# Swapping residues in a minibinder against an NlpC/P60 protein

The target was an NlpC/P60 domain-containing protein from Gammaproteobacteria, possibly just one domain of it.

Target sequence: MERKQYKGMRPHIKSGDLVAWQGRFTNRNILKLFNQQVGHVGIAWVVSNRVFVIHALTKGIVINPLSRLTPFCWLATESDWTDDAQAFALSELGRAYSYVDVVRSVVGLSSISDNGWMCGEFARAVLQQASIPVTKDLPYELVKEVLSLKPENTMIKLT

Starting binder, 63 residues: GKEEILKILQEMYAETQKKLDEVVEKYFGDKNDKPTEESEKALEEVVFLIAVLIILRVLIKRV

Structure prediction before any mutation:
């Protein structure tokens, strides 16, 4: 797996790209047995030349600056980061923010279920809204599916 | 008229984008990339400004 410095690669990361983190176990045989080679995923969101991630945590959907979460693996997705894709991701982020319902109404989105999102399920749903034809909800399976969409797709570890 | 409304919306969009750029550089730029109480509150402002930009884009399309 190719490895690069995050700061040097930051200008190449686009909104809608997939980001991934290794599973919590460090033993590679245990990781293979439990399919934990990738334990968590999120979606990159570029804001004013800085990169954030929107992702599902146990506390809910949150946004964090990616520079605080190195090292991680990056996969370009060539997502169509439309207003609809952005509105979907934002509407899931902000149940704690009263103004998110206004955004949802203005854009014409229906309410989303109160059920919690797992990180893979959320990332898959955002990619689908951005016109990427993925179906997998488990983090490692989703990463493999993205890699399989095109032969040139690759995963780069950023430190 | 219609032209005046569009001009106002476009000016609001530009001002909102400028504010977002300033917040991101101030709290998440290379020199300020440490978690603080201020930067956590700044995340809330980033989310709000993104929401405003989306609303403004939709309104501009409807004019």
């Amino acid at each position: 797996m190719e490895r690069k410095q995050y700061k040097g690669m930051r200008p190449h990361i686009k909104s809608g790209d997939l980001v991934a983190w290794q599973g919590r176990f460090t033993n590679r045989n245990i990781l293979k047995l439990f399919n934990q080679q990738v334990g968590h995923v999120g979606i990159a969101w570029v804001v004013s030349n800085r990169v954030f991630v929107i992702h599902a945590l146990t506390k809910g959907i949150v946004i964090n600056p990616l520079s605080r979460l190195t090292p991680f693996c990056w996969l370009a997705t060539e997502s169509d980061w439309t207003d609809d894709a952005q509105a979907f991701a934002l509407s899931e982020l902000g149940r704690a923010y009263s103004y998110v319902d206004v955004v949802r109404s203005v854009v014409g989105l229906s309410s989303i279920s109160d059920n919690g999102w797992m990180c893979g399920e959320f990332a898959r749903a955002v990619l689908q809204q951005a016109s990427i034809p993925v179906t997998k909800d488990l983090p490692y399976e989703l990463v493999k599916e993205v890699l399989s969409l095109k032969p040139e797709n690759t995963m780069i570890k950023l430190t | 008229g219609k032209e005046e409304i569009l001009k106002i919306l476009q000016e609001m969009y530009a001002e909102t984008q400028k504010k977002l750029d300033e917040v991101v550089e101030k709290y998440f730029g290379d020199k300020n990339d440490k978690p603080t109480e201020e930067s956590e509150k700044a995340l809330e402002e980033v989310v709000f400004l993104i929401a405003v930009l989306i609303i403004l884009r939709v309104l501009i399309k409807r004019v």

The binder had two helices joined by a loop. Its first helix lay against target V47, S48 and R50, and its acid-rich loop faced the basic target residues K7, R10 and R68. Its second helix covered a largely hydrophobic stretch including target W45, F52 and L93.

All structures and binding outcomes here were predicted, with no experimental affinity data behind them. Each mutant was built from and compared with the best design so far, called the reference. Swaps always name binder residues.

## L20P

L20, in the first helix, packed against target V47. After L20P, the binder was predicted to show a large loss in affinity. The mutant could not be placed on the target with confidence. Proline lacks the amide hydrogen that a helix needs, so it probably distorted this segment.

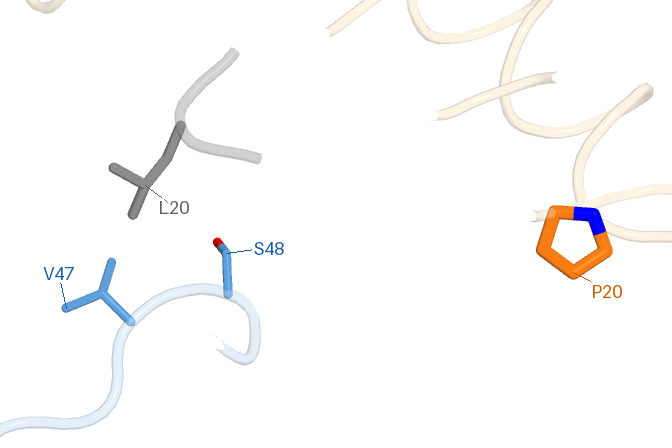
L20P near target V47 and S48, with the mutant laid onto the earlier pose, the old side chain gray, the new one orange and target residues blue. Throughout, dashed lines are the polar contacts of just the one model drawn; the text follows the consensus of the predictions, so the two can differ.

## S39T

S39, in the second helix, hydrogen-bonded to target R68. The swap improved predicted affinity, and the mutant became the reference.

T39 only grazed R68, and the binder lost E25's salt bridge to target R50 and K34's backbone bond to R68. However, the G29 backbone now bonded to target S67, and D30 packed against target K7 and R10. The benefit may have come from a resettled loop.

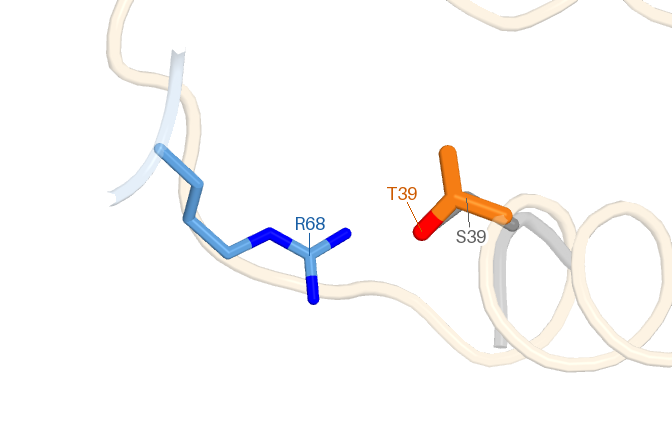
S39T beside target R68.

## K34E

Loop residue K34 now had no steady target contact. Against the reference, K34E was predicted to bind more strongly, and it was carried forward. E34 merely brushed target R68, so direct contacts did not explain the gain. Reversing a positive charge near a basic surface plausibly helped at longer range.

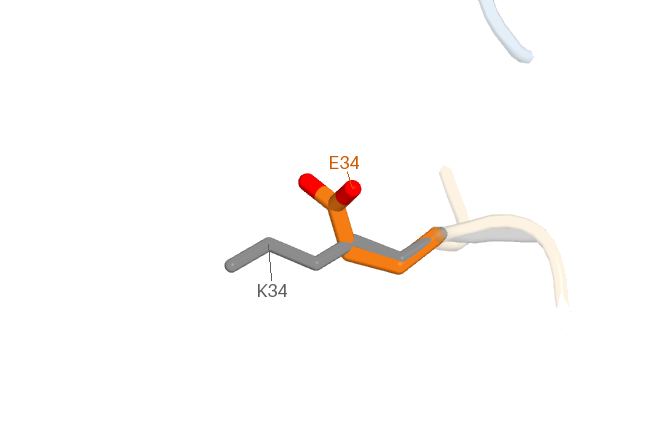
K34E, with no target residue close enough to draw.

## D30E

D30, in the loop, packed against target K7 and R10 and formed salt bridges with R10 and R50. After D30E, the binder showed a large predicted loss in affinity.

E30 kept the packing and the R10 bridge, but target R50 paired with binder E25 instead. The G29 backbone also lost target S67. With charge unchanged, the extra methylene probably spoiled the loop's fit.

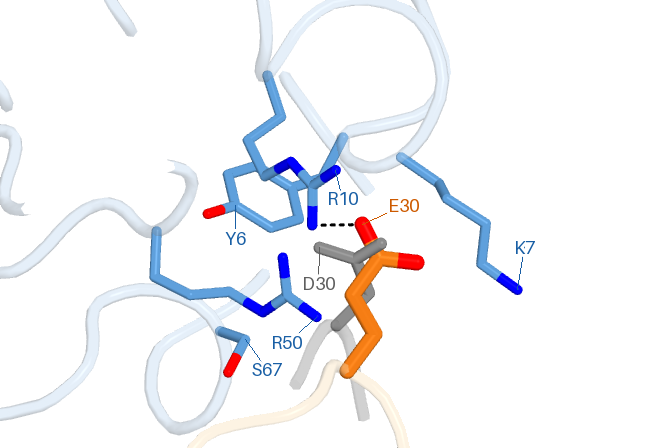
D30E among target Y6, K7, R10, R50 and S67.

## D30E+I50V

This mutant changed both D30, which bridged target R10 and R50, and I50, which packed on target W45 from the second helix. The pair weakened predicted affinity, though less severely than D30E alone.

E30 kept only its R10 bridge. V50 touched target W45 and Q86, and binder V46 and V47 also reached W45. That repacking may have offset some damage in the loop.

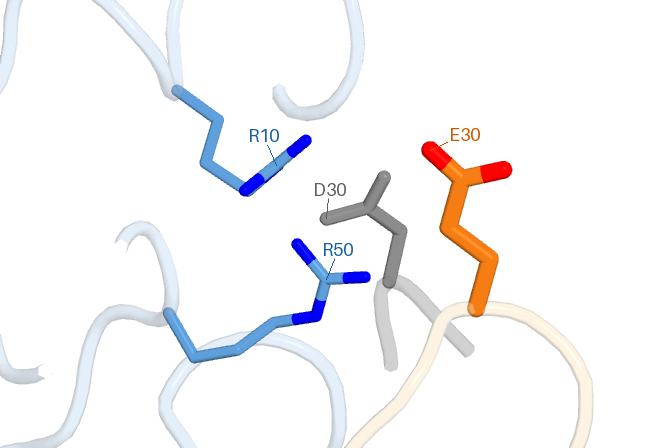
D30E near target R10 and R50, with the old binder laid onto the new pose.

## D30E+A51S

Here the swap at the doubly bridging D30 was joined by one at A51, which packed on target Y99 from the second helix. Relative to the reference, modelled binding was much weaker.

E30 paired with target K7 instead of either arginine, and S51 only skimmed target L90, Y99 and V103. A hydroxyl may suit that nonpolar patch poorly, but D30E alone could account for the loss.

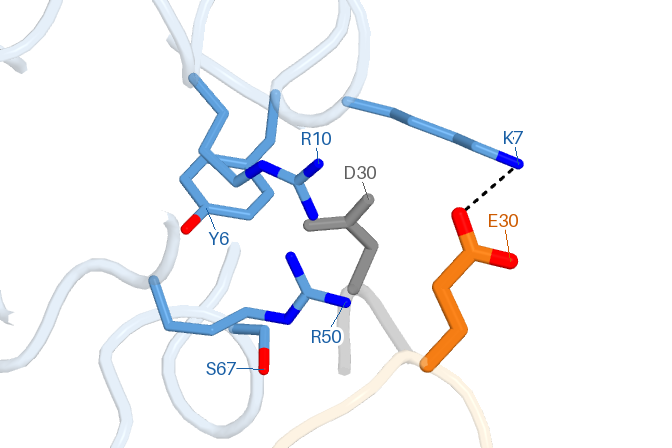
D30E with target Y6, K7, R10, R50 and S67.

## N32D

Loop residue N32 packed on target R68 and hydrogen-bonded to target T70. After N32D, predicted affinity fell sharply.

D32 held no steady contact, and the G29 and K31 backbones lost target S67. Aspartate cannot donate a side-chain hydrogen bond as asparagine can, which may have mattered more than the added negative charge.

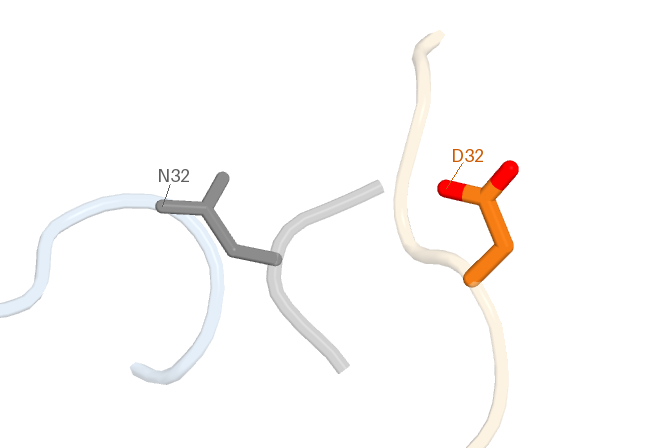
N32D, with the old binder laid onto the new pose and no target residue near enough to draw.

## G29N+P35E

In the loop, G29 bonded through its backbone to target S67, and P35 packed on target R68. Together, the swaps greatly weakened predicted affinity.

N29 hardly touched target R50, E35 still packed on R68, and D30 lost its packing on target K7 and R10. Removing proline may have loosened the loop, although neither swap was tried alone.

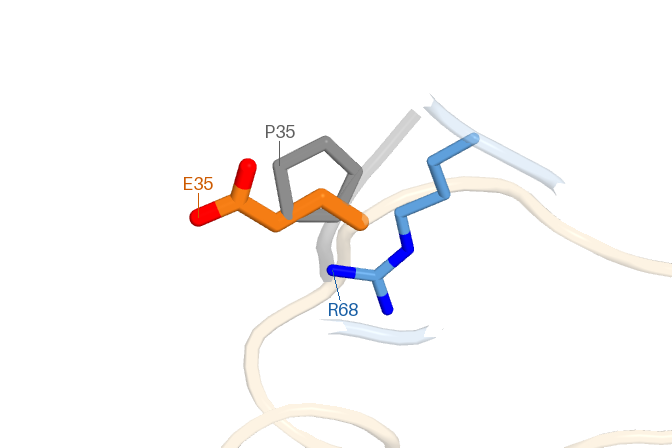
P35E beside target R68.

## I50V

The swap at I50, which rested on target W45, was next made by itself. Compared with the reference, the mutant was predicted to be weaker.

V50 still packed on W45, joined by binder V46 and V47. Farther away, G29 lost its bond to target S67 and D30 its packing on target R10. The smaller side chain may have shifted the helix at this loop's expense.

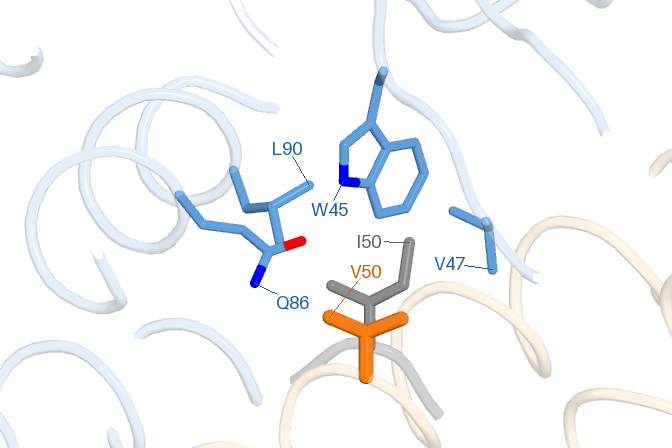
I50V among target W45, V47, Q86 and L90.

## D21E+I50V

D21, in the first helix, hydrogen-bonded to target S48, while I50 packed on target W45. After both swaps, the binder showed a large loss in computed affinity.

V50 touched target W45 and Q86, but E21 made only glancing contact with S48. Since I50V alone had cost less, the longer acid probably added harm by misplacing its carboxylate.

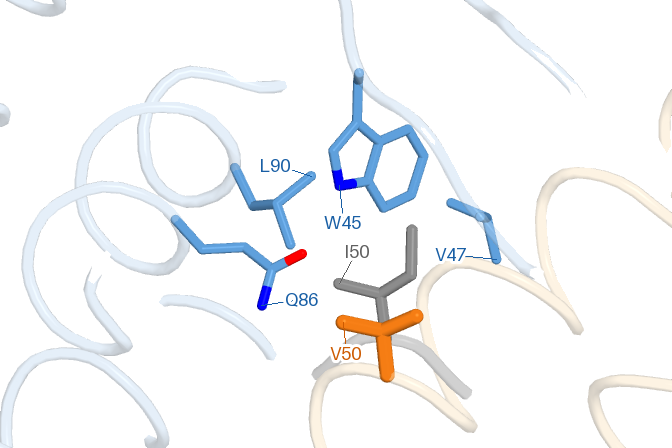
I50V with target W45, V47, Q86 and L90.

## E44D

E44, in the second helix, packed on target Y97. The swap left predicted affinity about as it was, and the reference stayed. D44 formed a salt bridge with target R95 and a hydrogen bond to Y97. These bonds may only have repaid the lost packing and aspartate's lower helix propensity.

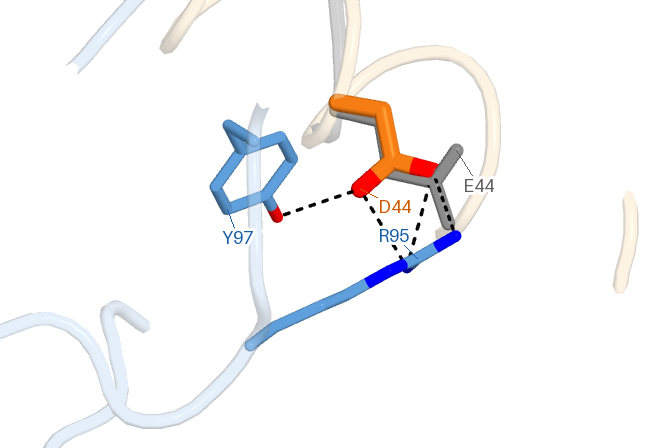
E44D near target R95 and Y97.

## K61Y

K61, near the end of the second helix, formed a salt bridge with target D83. Against the reference, K61Y was predicted to be far weaker. Y61 found no lasting contact, probably because a neutral ring could not replace the charge pairing.

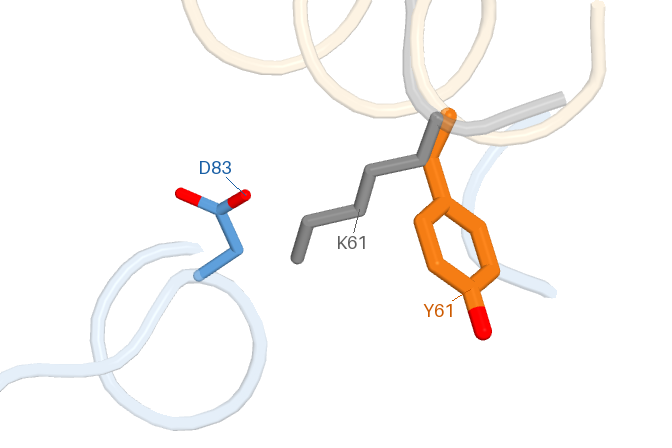
K61Y near target D83.

## G29N+I50V

G29 held target S67 through its backbone, and I50 lay against target W45. After G29N+I50V, the binder was predicted to gain affinity, and this mutant became the reference.

N29 kept the S67 bond, and V50 packed on target W45 and Q86. Binder F28 gained packing on target R50, D33 a salt bridge with target R68, and V46 contact with W45. The far end of the second helix lost contacts with target Q86 and V106.

I50V alone had fared worse, so N29 may have steadied the loop while the helix repacked. Whether G29N would help alone remained unknown.

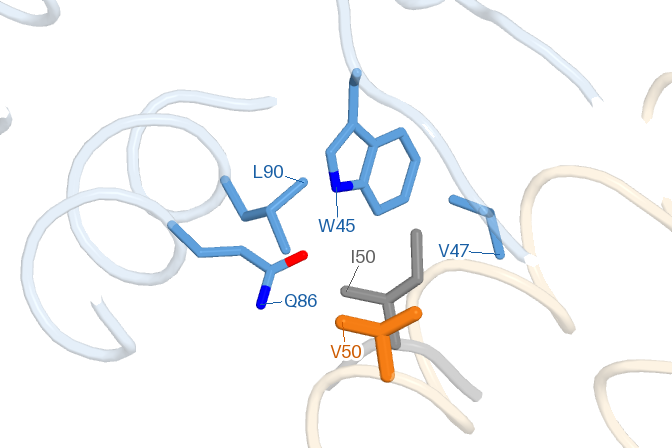
I50V amid target W45, V47, Q86 and L90.

## F28Q

F28, at the start of the loop, packed on target R50, F52 and P65 and bonded to R50 through its backbone. The swap severely weakened predicted affinity. No reliable pose emerged, suggesting that the ring was a hydrophobic anchor that polar glutamine could not replace.

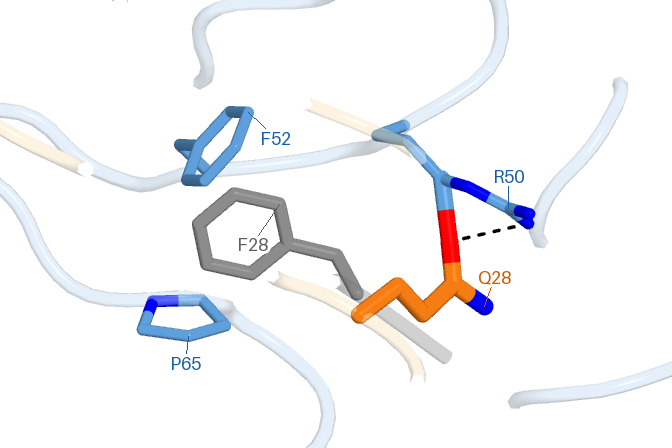
F28Q among target R50, F52 and P65.

## L20F

L20 still packed against target V47 from the first helix. Next to the reference, L20F was modelled as much weaker.

F20 scarcely touched V47, and binder V24, E25 and F28 lost contacts along target S48 to R50. As with proline, the swap probably disturbed the seating of this helix, here through bulk.

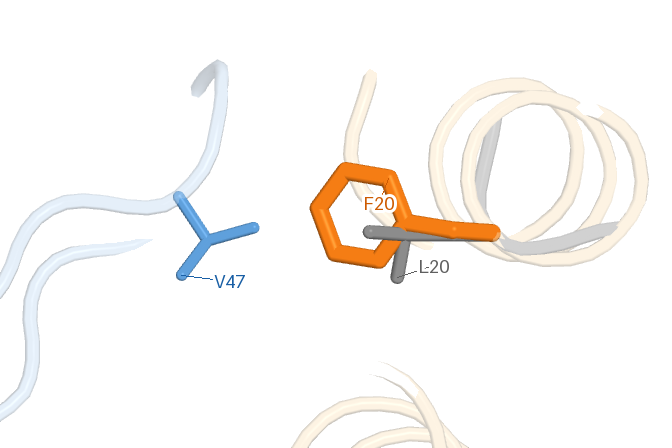
L20F near target V47, with the old binder laid onto the new pose.

## V47G

The binder's own V47, in the second helix, packed on target W45 and L93. After V47G, the binder showed a steep drop in predicted affinity. G47 made only faint contact with target W45 and Y99. Glycine probably left a cavity and destabilized the helix.

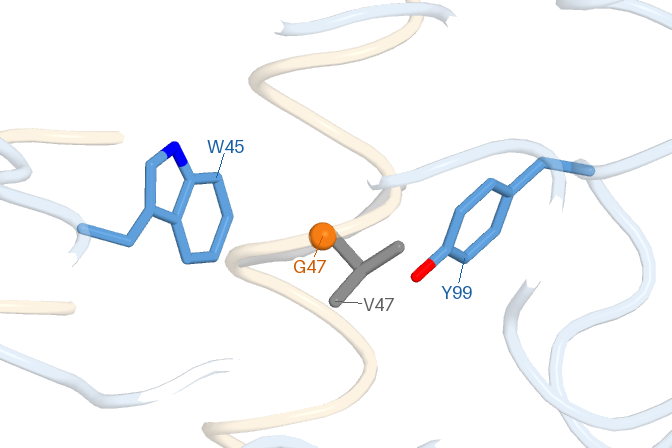
V47G near target W45 and Y99.

## What this target wants

The best design carried G29N+K34E+S39T+I50V. It had a confidently modelled interface and was predicted to bind far better than the start.

Final sequence: GKEEILKILQEMYAETQKKLDEVVEKYFNDKNDEPTEETEKALEEVVFLVAVLIILRVLIKRV

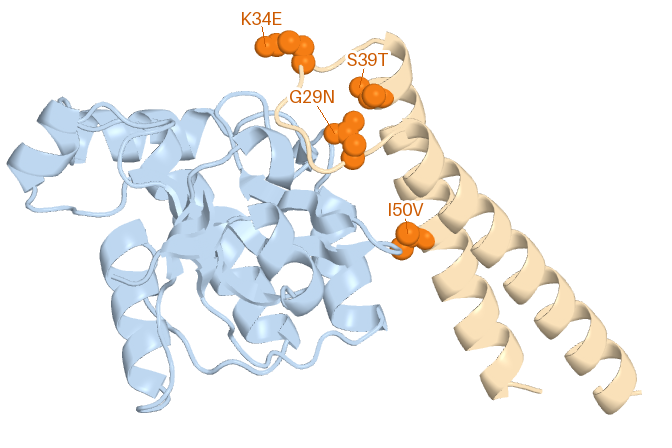
The final complex, with the target pale blue, the binder pale orange and side chains that differ from the start as orange spheres.

The predictions favored hydrophobic anchors on the binder: leucine at 20 against target V47, phenylalanine at 28 against target F52 and P65, and valine at 47 against target W45 and L93. Valine at 50 was favored only alongside asparagine at 29.

At the target's basic patch, they favored aspartate at 30 for R10 and R50, asparagine at 32, glutamate at 34, and threonine at 39, which hydrogen-bonded to R68 in the final model. Aspartate at 21 appeared to suit target S48, while position 44 accepted either acid. Target D83 favored basic partners: lysine beat tyrosine at 61, though only binder R57 bridged it in the final model.

The predictions argued against proline or an aromatic ring at 20, a polar residue at 28, glycine at 47, a longer acid at 30, and adding negative charge at the cost of an existing hydrogen bond, as at 32.